The target is the ribonuclease toxin immunity protein CdiI from Ralstonia solanacearum.

Target sequence: MKGALKMDLFDAGGFRNDLDRIVKSFFNSIYDQGRFVWALKLLVKKQGCVINEDYCLFPDVEGAADPSFHFEGVMFGGPDGEVIVSEDQYDEYLNLACERYIGLCPNDFRDVGEILKGKLV

Starting nanobody, numbered sequentially along the chain: QVQLVESGGGMVQPGGSLRLSCAASGFTFSNYFMSWVRRAPGKGPEWVSTIFPGESRTNYADSVKGRFTISRDNAKNTLYLQMNSLKPEDTALYYCAAYDPSKRKQHWGQGTQVTVSS

Co-folded model of the target and the binder:
């Protein structure tokens, strides 16, 4: 984690609606925990990620017994709610989060780029 | 390695109560979605309830809502199921299950038998 001068990945004052807030809050959480690159490696493989009580989950009809994992799209959630977004919306948010991350942490530019090259469609 | 050990099953009359426990080890318990799943004689598995990585968000199958309460104690690595107003159709082998979304993997315990009979 960078020190007290660290900016958030997404500005809290810019959330457009509850969906936007919930999705961006997940990305803020992985950034704030210093886990952005680690989480990105999971997300590009469509593997779920949990940080504290915030999560990004992918459908798993065959592996999970809980029917909550039997959805279409990508689920984001945390203490204040959850939403399911389309795969296109997910891709847009992921790219936006990566762009913001590189802007704040330019030394990770190549690592982020290499991870994104392995992204599952 | 991931270990899940259920306990608290037994024989009870209709209308009675039981509390199941599941002791977990070998993983960071607080990062997992924890569930109870049951298998009645001659039937496939039936999902009962899930509690999210925190200690407050829960989901229940319609057949148990209002009668069963799932909870977890992340400090003790223990999952619970309080079962009240038990019915004969609740007779089953009850499994503790842990889901790791990062590996897309479900882990299972050995189960504990619950028998509801007059």
């Amino acid at each position: 984690m960078k020190g007290a001068l660290k900016m958030d990945l997404f500005d809290a004052g810019g959330f457009r609606n509850d969906l936007d807030r919930i999705v961006k809050s997940f990305f803020n959480s992985i950034y704030d925990q210093g886990r952005f690159v680690w989480a990105l490696k999971l997300l590009v493989k469509k593997q779920g990620c949990v940080i504290n009580e915030d999560y990004c989950l992918f459908p798993d009809v065959e592996g999970a017994a809980d029917p909550s994992f039997h959805f279409e799209g990508v689920m984001f959630g945390g203490p204040d709610g959850e939403v399911i977004v389309s795969e296109d919306q997910y891709d847009e948010y992921l790219n936006l989060a990566c762009e913001r991350y590189i802007g704040l942490c330019p030394n990770d530019f190549r690592d982020v780029g290499e991870i994104l090259k392995g992204k599952l469609v | 390695q991931v270990q899940l050990v259920e306990s608290g099953g037994g024989m009870v009359q209709p209308g009675g109560s039981l509390r199941l426990s599941c002791a977990a080890s070998g993983f960071t318990f607080s990062n997992y979605f924890m569930s109870w799943v049951r298998r009645a004689p001659g039937k496939g598995p039936e999902w009962v309830s899930t509690i999210f990585p925190g200690e407050s968000r829960t989901n229940y199958a319609d057949s148990v809502k209002g009668r069963f309460t799932i909870s977890r104690d992340n400090a003790k690595n223990t999952l619970y199921l309080q079962m009240n107003s038990l019915k004969p159709e609740d007779t089953a082998l009850y499994y503790c299950a842990a889901y790791d979304p990062s590996k897309r993997k479900q882990h299972w315990g050995q189960g504990t038998q619950v028998t509801v009979s007059s």

Every structure described here, and every gain, loss or lack of change in binding, is computed rather than measured.

The first candidate carries G54L in the binder's CDR2, and predicted binding stays about the same. Glycine only grazes the target's E53, whereas leucine rests against the target's N52. Elsewhere, the binder's Y99 gains contact with the target's G63. The extra packing brings no clear benefit, so the starting sequence remains the best design so far.

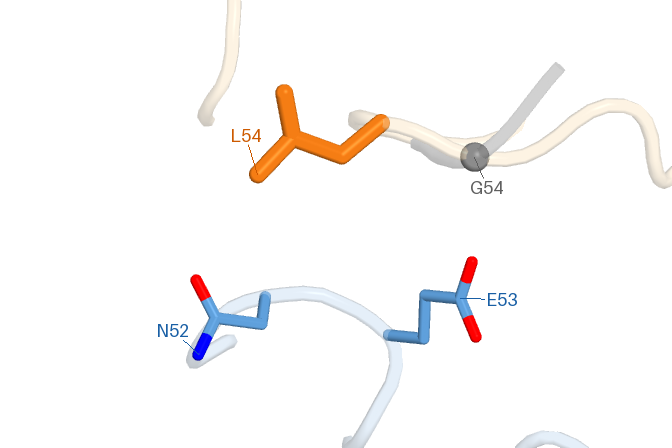
G54L beside target residues N52 and E53, with the old side chain in gray, the new one in orange and the target's residues in blue. Only one of the repeated predictions is pictured each time, with dashes for its possible hydrogen bonds; some don't hold up in repeat predictions, and the text doesn't count them.

The replacement F33Y, in CDR1, is predicted to weaken binding. Phenylalanine lies against the target's L57 and F69, but tyrosine keeps only F69, and the binder's N59 loses its hydrogen bond to the target's S68. Tyrosine differs by just a hydroxyl group, which is probably hard to accommodate on this nonpolar patch. F33 stays.

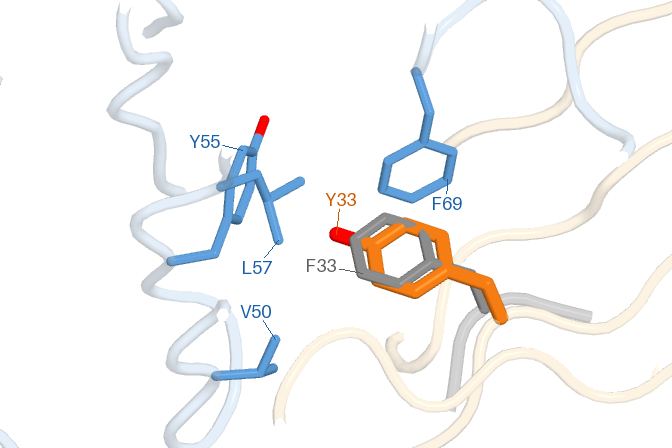
F33Y with target residues V50, Y55, L57 and F69.

With N31R, also in CDR1, the modelled interaction is essentially unchanged. Asparagine makes only glancing contact with the target's V50. Arginine brings its positive charge near the target's R35, and the hydrogen bond from binder N59 to target S68 disappears. Both changes look unfavorable, yet they cost little, perhaps because they occur at the margins of the interface. The replacement is not kept.

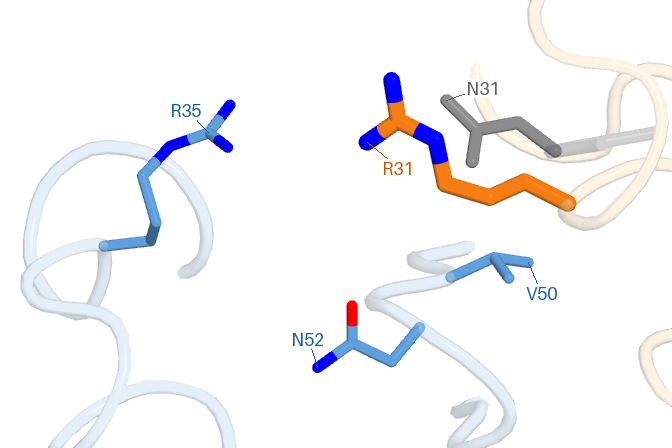
N31R near target residues R35, V50 and N52.

The next candidate carries R104Q in CDR3, and the modelled interaction gets stronger. Arginine forms hydrogen bonds to the backbone of the target's K46 and P59, and it lies against the target's D60 in a salt bridge. Glutamine keeps the P59 bond and the packing against D60, giving up the salt bridge and the K46 bond. Meanwhile, the binder's R57 settles against the target's E82.

These contacts do not readily explain the gain. One possibility is that a shorter, neutral side chain is less costly to immobilize and withdraw from water, a price that a salt bridge does not always repay. The R104Q candidate becomes the best design so far.

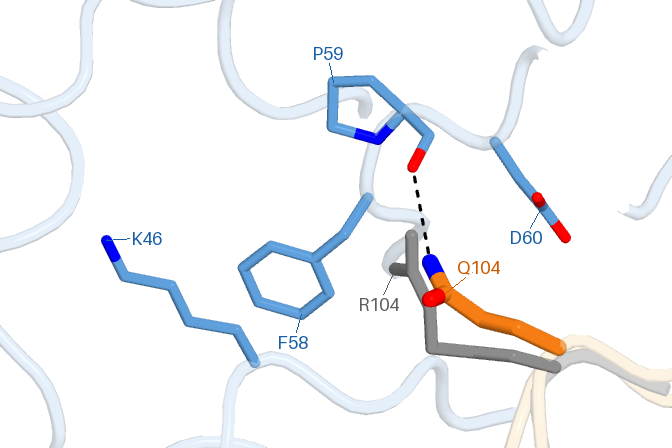
R104Q with target residues K46, F58, P59 and D60.

Adding G54S in CDR2 to that design leaves predicted binding about where it was. The binder shifts its pose, and serine meets the target's G78 and P79, where glycine had only skimmed the target's E53. Binder S30 gains a backbone-to-backbone hydrogen bond with E53, while binder N31 packs against target V50 and bonds to the backbone of target N52. In exchange, binder Y99 loses its hydrogen bond to target D60 and its packing against D60 and A64. The gains and losses appear to cancel, and G54 is retained.

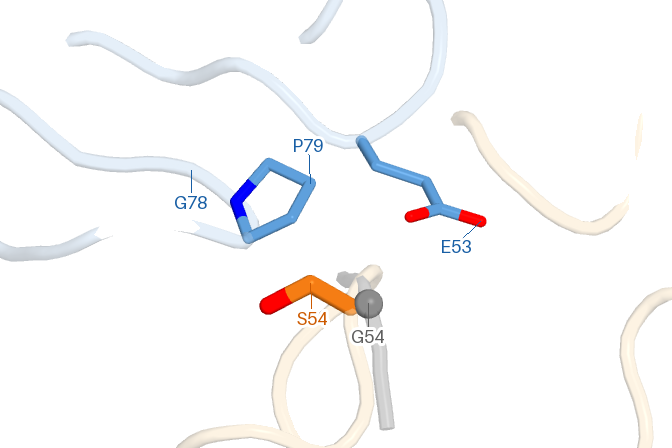
G54S with target residues E53, G78 and P79, the old binder superimposed on the new pose.

S102A, in CDR3, has little effect on the modelled interaction. Serine touches the target's L42 and has a backbone hydrogen bond to the target's Q47. Alanine loses the L42 contact but preserves the bond, which suggests that the main chain matters more here than the hydroxyl. The best design so far keeps its serine.

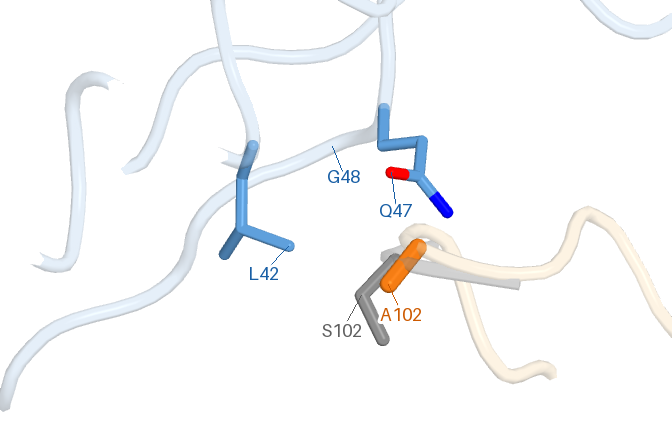
S102A beside target residues L42, Q47 and G48.

Predicted binding also holds steady with N31E in CDR1. Like asparagine, glutamate just brushes the target's V50, and it approaches the target's R35 without forming a salt bridge. The binder's framework residue W47 adds contact with the target's A65. Since neither a positive nor a negative charge makes much difference, position 31 seems too loosely engaged to exploit R35. N31 remains.

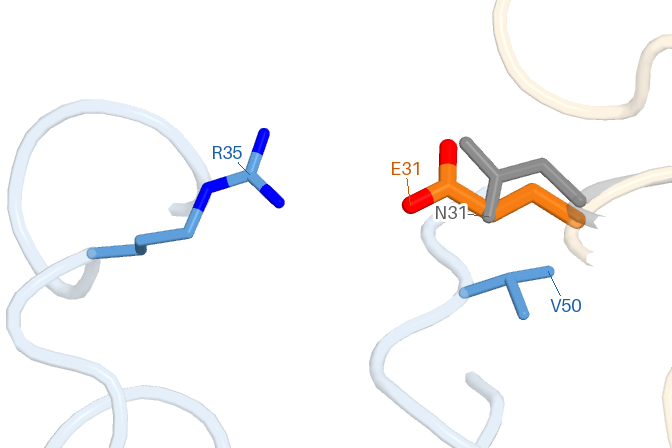
N31E near target residues R35 and V50.

When CDR3 receives P101D, the modelled interaction gets much weaker. Proline sits against the target's G48 and L57, and its backbone forms a hydrogen bond with that of G48. The aspartate candidate cannot be placed reliably on the target, so its contacts are unknown. A reasonable inference is that proline both shapes the loop and covers a nonpolar surface, and that a more flexible, charged residue does neither. The replacement is discarded.

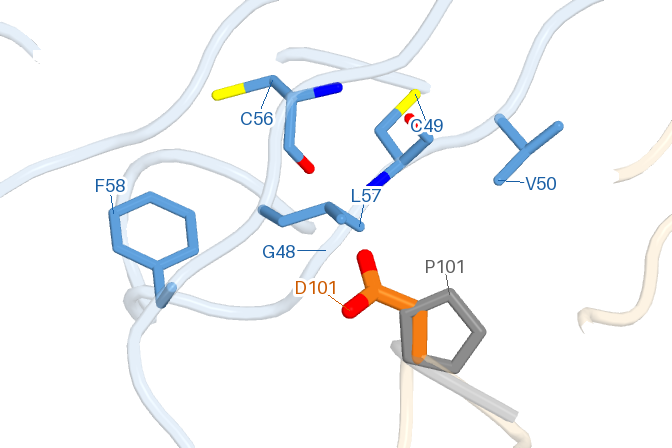
P101D superimposed on the earlier design's pose, with target residues G48, C49, V50, C56, L57 and F58.

Y99R, in the same loop, is predicted to leave binding roughly unchanged. Tyrosine forms a hydrogen bond to the target's D60 and lies against D60, G63, A64 and F69. Arginine keeps the packing with D60 and F69 and makes a salt bridge to D60. Binder residues N31, F52 and P101 gain contact with target residues V50, S68 and C49, respectively. However, the hydrogen bonds linking binder P101, S102 and Q104 to target G48, Q47 and P59 are lost. The new contacts may simply offset this loosening of CDR3, and Y99 stays.

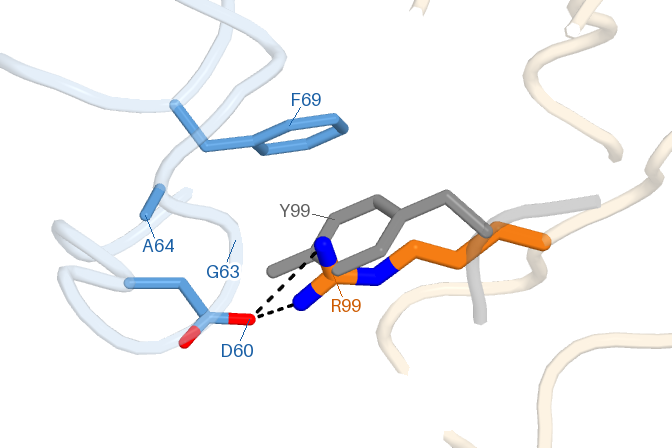
Y99R with target residues D60, G63, A64 and F69.

The CDR2 replacement S56P makes the modelled interaction weaker. Serine has only a marginal contact with the target's E53, and proline has no consistent contact with the target. So small a loss hardly explains the outcome. Proline restricts the backbone and lacks an amide hydrogen, so it may disturb a loop shape that serine allows. It is not carried forward.

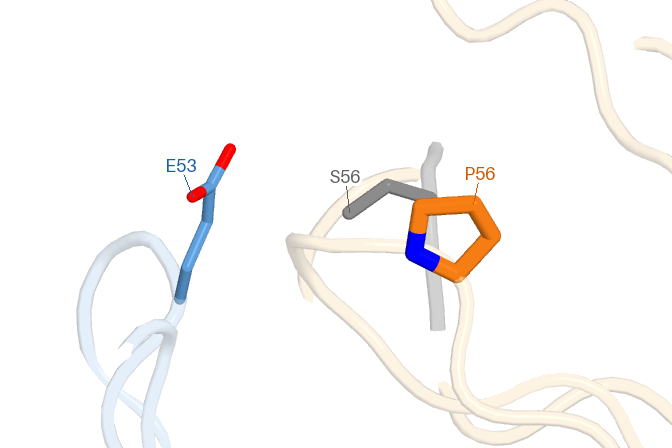
S56P beside target residue E53.

S56D, at the same position, is likewise predicted to weaken binding. Where serine was a neutral neighbor to the target's E53, aspartate places negative charge beside negative charge, and binder R57 loses its packing against target E82. Repulsion plausibly contributes, although it cannot account for the proline result. Together the two candidates suggest that this site suits a small, neutral residue with an unconstrained backbone. S56 is retained.

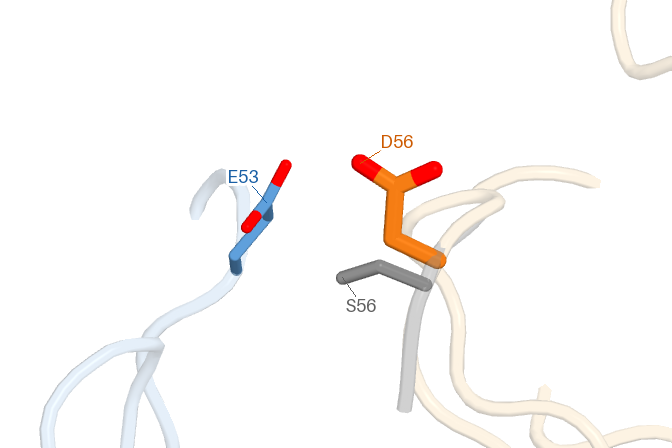
S56D beside target residue E53.

With P53F in CDR2, the modelled interaction gets weaker. Proline rests on the target's V50, and phenylalanine reaches both V50 and Y55. Binder W47 gains contact with target A65, while binder R57 no longer packs against target E82. Broader contact is therefore not enough. The bulky ring, or the loss of proline's rigidity, may unsettle the loop, and P53 stays.

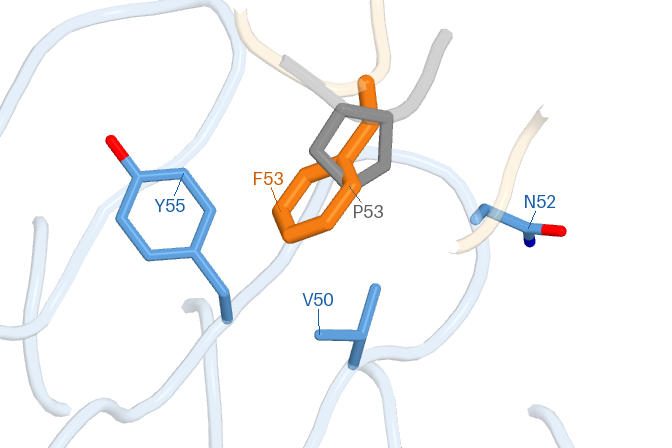
P53F with target residues V50, N52 and Y55.

The neighboring replacement F52R is predicted to strengthen binding. Phenylalanine lies against the target's Y55. Arginine preserves that packing and adds salt bridges to the target's D66 and E82. Nearby, binder P53 gains contact with Y55, and binder R57 gives up its own salt bridge to E82 while coming to rest on target G81.

Arginine probably suits this site because its long stem and flat end can lie along an aromatic ring while its charge engages acidic groups that phenylalanine cannot pair with. This candidate, carrying both F52R and R104Q, becomes the best design so far.

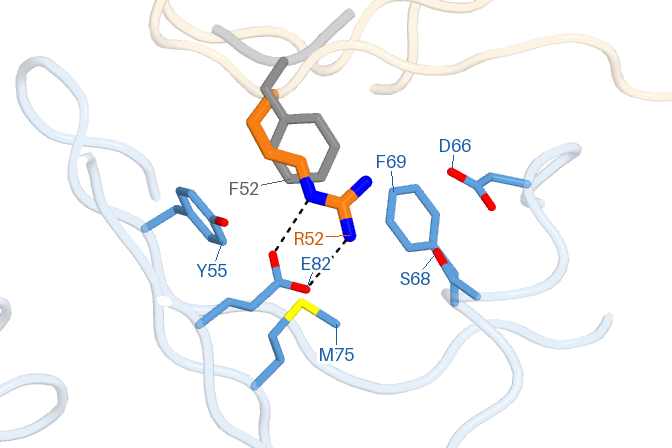
F52R among target residues Y55, D66, S68, F69, M75 and E82.

On that background, Q104H in CDR3 makes no appreciable difference to predicted binding. Glutamine bonds to the backbone of the target's P59, whereas histidine bonds to the target's D60 and to the backbone of K46. Both pack against D60. Their similar performance fits the idea that this position favors a polar, largely uncharged side chain shorter than arginine, with some freedom in its partners. Q104 is kept.

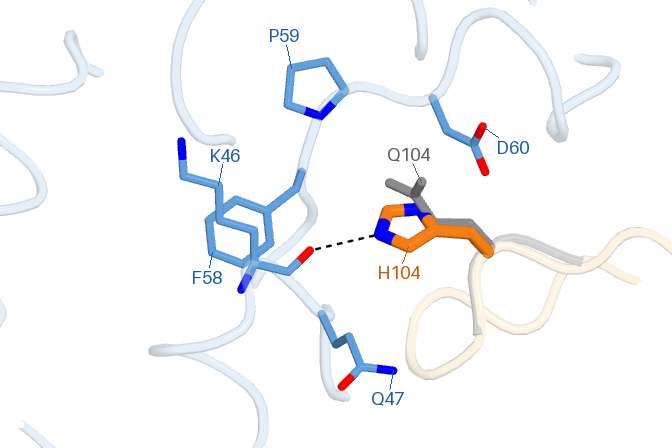
Q104H with target residues K46, Q47, F58, P59 and D60.

The CDR1 replacement F33Y is now tried alongside R52 and Q104, and the modelled interaction gets much weaker. Here phenylalanine contacts the target's Y55, L57 and F69. Tyrosine keeps L57 and F69 but loses Y55. Binder P53 also loses its packing with Y55, as does binder P101 with target G48. The lost contacts differ between the two F33Y candidates, so the likely common cause is a hydroxyl that fits poorly in a snug, nonpolar site. F33 again stays.

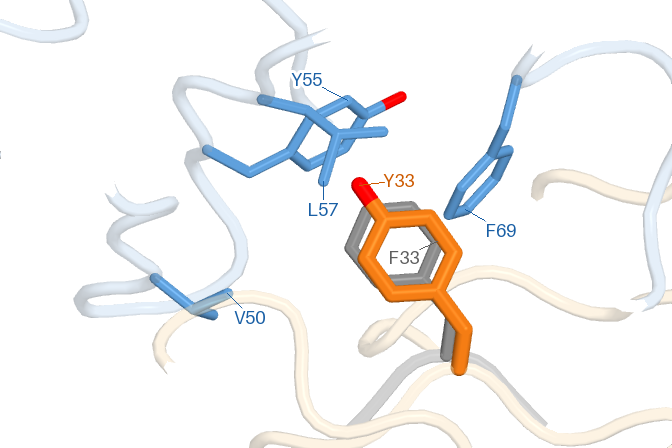
F33Y with target residues V50, Y55, L57 and F69.

Y99I, in CDR3, leaves the modelled interaction about as strong as before. Tyrosine bonds to the target's D60 and packs against D60, A64 and F69, while isoleucine touches the target's V61 and F69. Binder Q104 trades its packing against D60 for contact with target F58 and a backbone-to-backbone hydrogen bond with target E62. The target's A65 loses its contacts with binder Q106 and W108 but gains one with binder W47. The loop seems to find a comparable arrangement, and the replacement is not adopted.

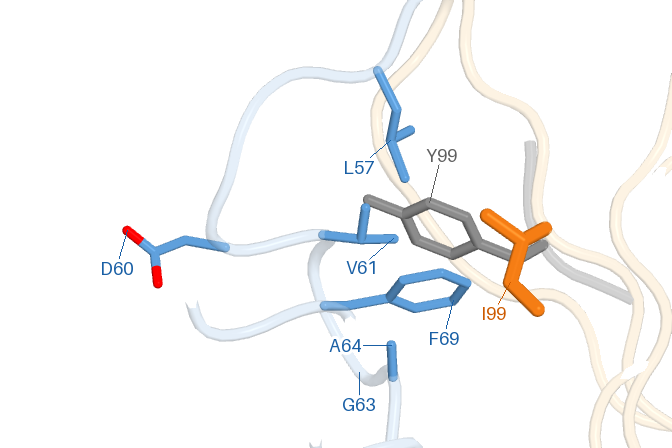
Y99I with target residues L57, D60, V61, G63, A64 and F69.

The best design overall carries F52R and R104Q. It is predicted to bind much more strongly than the starting nanobody, and its interface is modelled with confidence.

Final sequence: QVQLVESGGGMVQPGGSLRLSCAASGFTFSNYFMSWVRRAPGKGPEWVSTIRPGESRTNYADSVKGRFTISRDNAKNTLYLQMNSLKPEDTALYYCAAYDPSKQKQHWGQGTQVTVSS

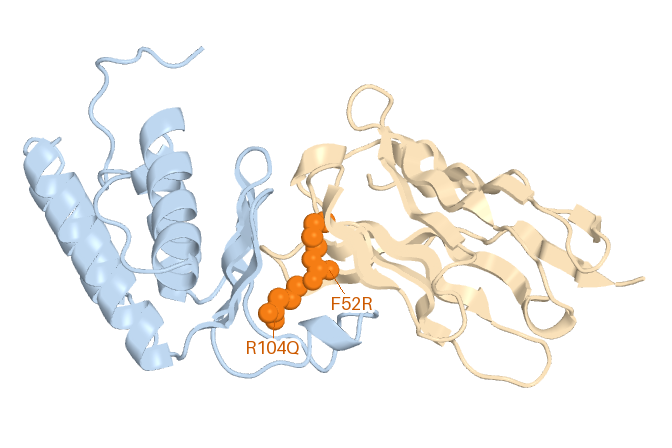
The whole final complex, with the target in pale blue, the binder in pale orange and the side chains changed by F52R and R104Q as orange spheres.

Against this target, the predictions favor a binder that covers the patch formed by target V50, Y55, L57 and F69 with closely fitting nonpolar side chains. Binder F33, P53 and P101 do this, and the prolines probably help hold their loops in shape. At binder position 52, they favor arginine, which packs against target Y55 while pairing with the acidic D66 and E82. Framework residues support these contacts, with binder W47 and T50 against target D66 and binder W108 against target A65.

Along CDR3, the favored design makes backbone-mediated hydrogen bonds from binder P101, S102, Q104 and Q106 to target G48, Q47, P59 and A65. Position 104 does better with glutamine or histidine than with arginine, despite the nearby target D60, so an acidic neighbor does not always call for a positive charge. Position 99 accepts tyrosine, arginine or isoleucine, all of which keep contact with target F69. Binder positions 31, 54 and 102 tolerate the replacements tried but gain nothing clear from them.

The predictions argue against adding a hydroxyl to binder F33, putting phenylalanine at 53, or placing proline or aspartate at 56, and they weigh heavily against exchanging the proline at 101 for aspartate.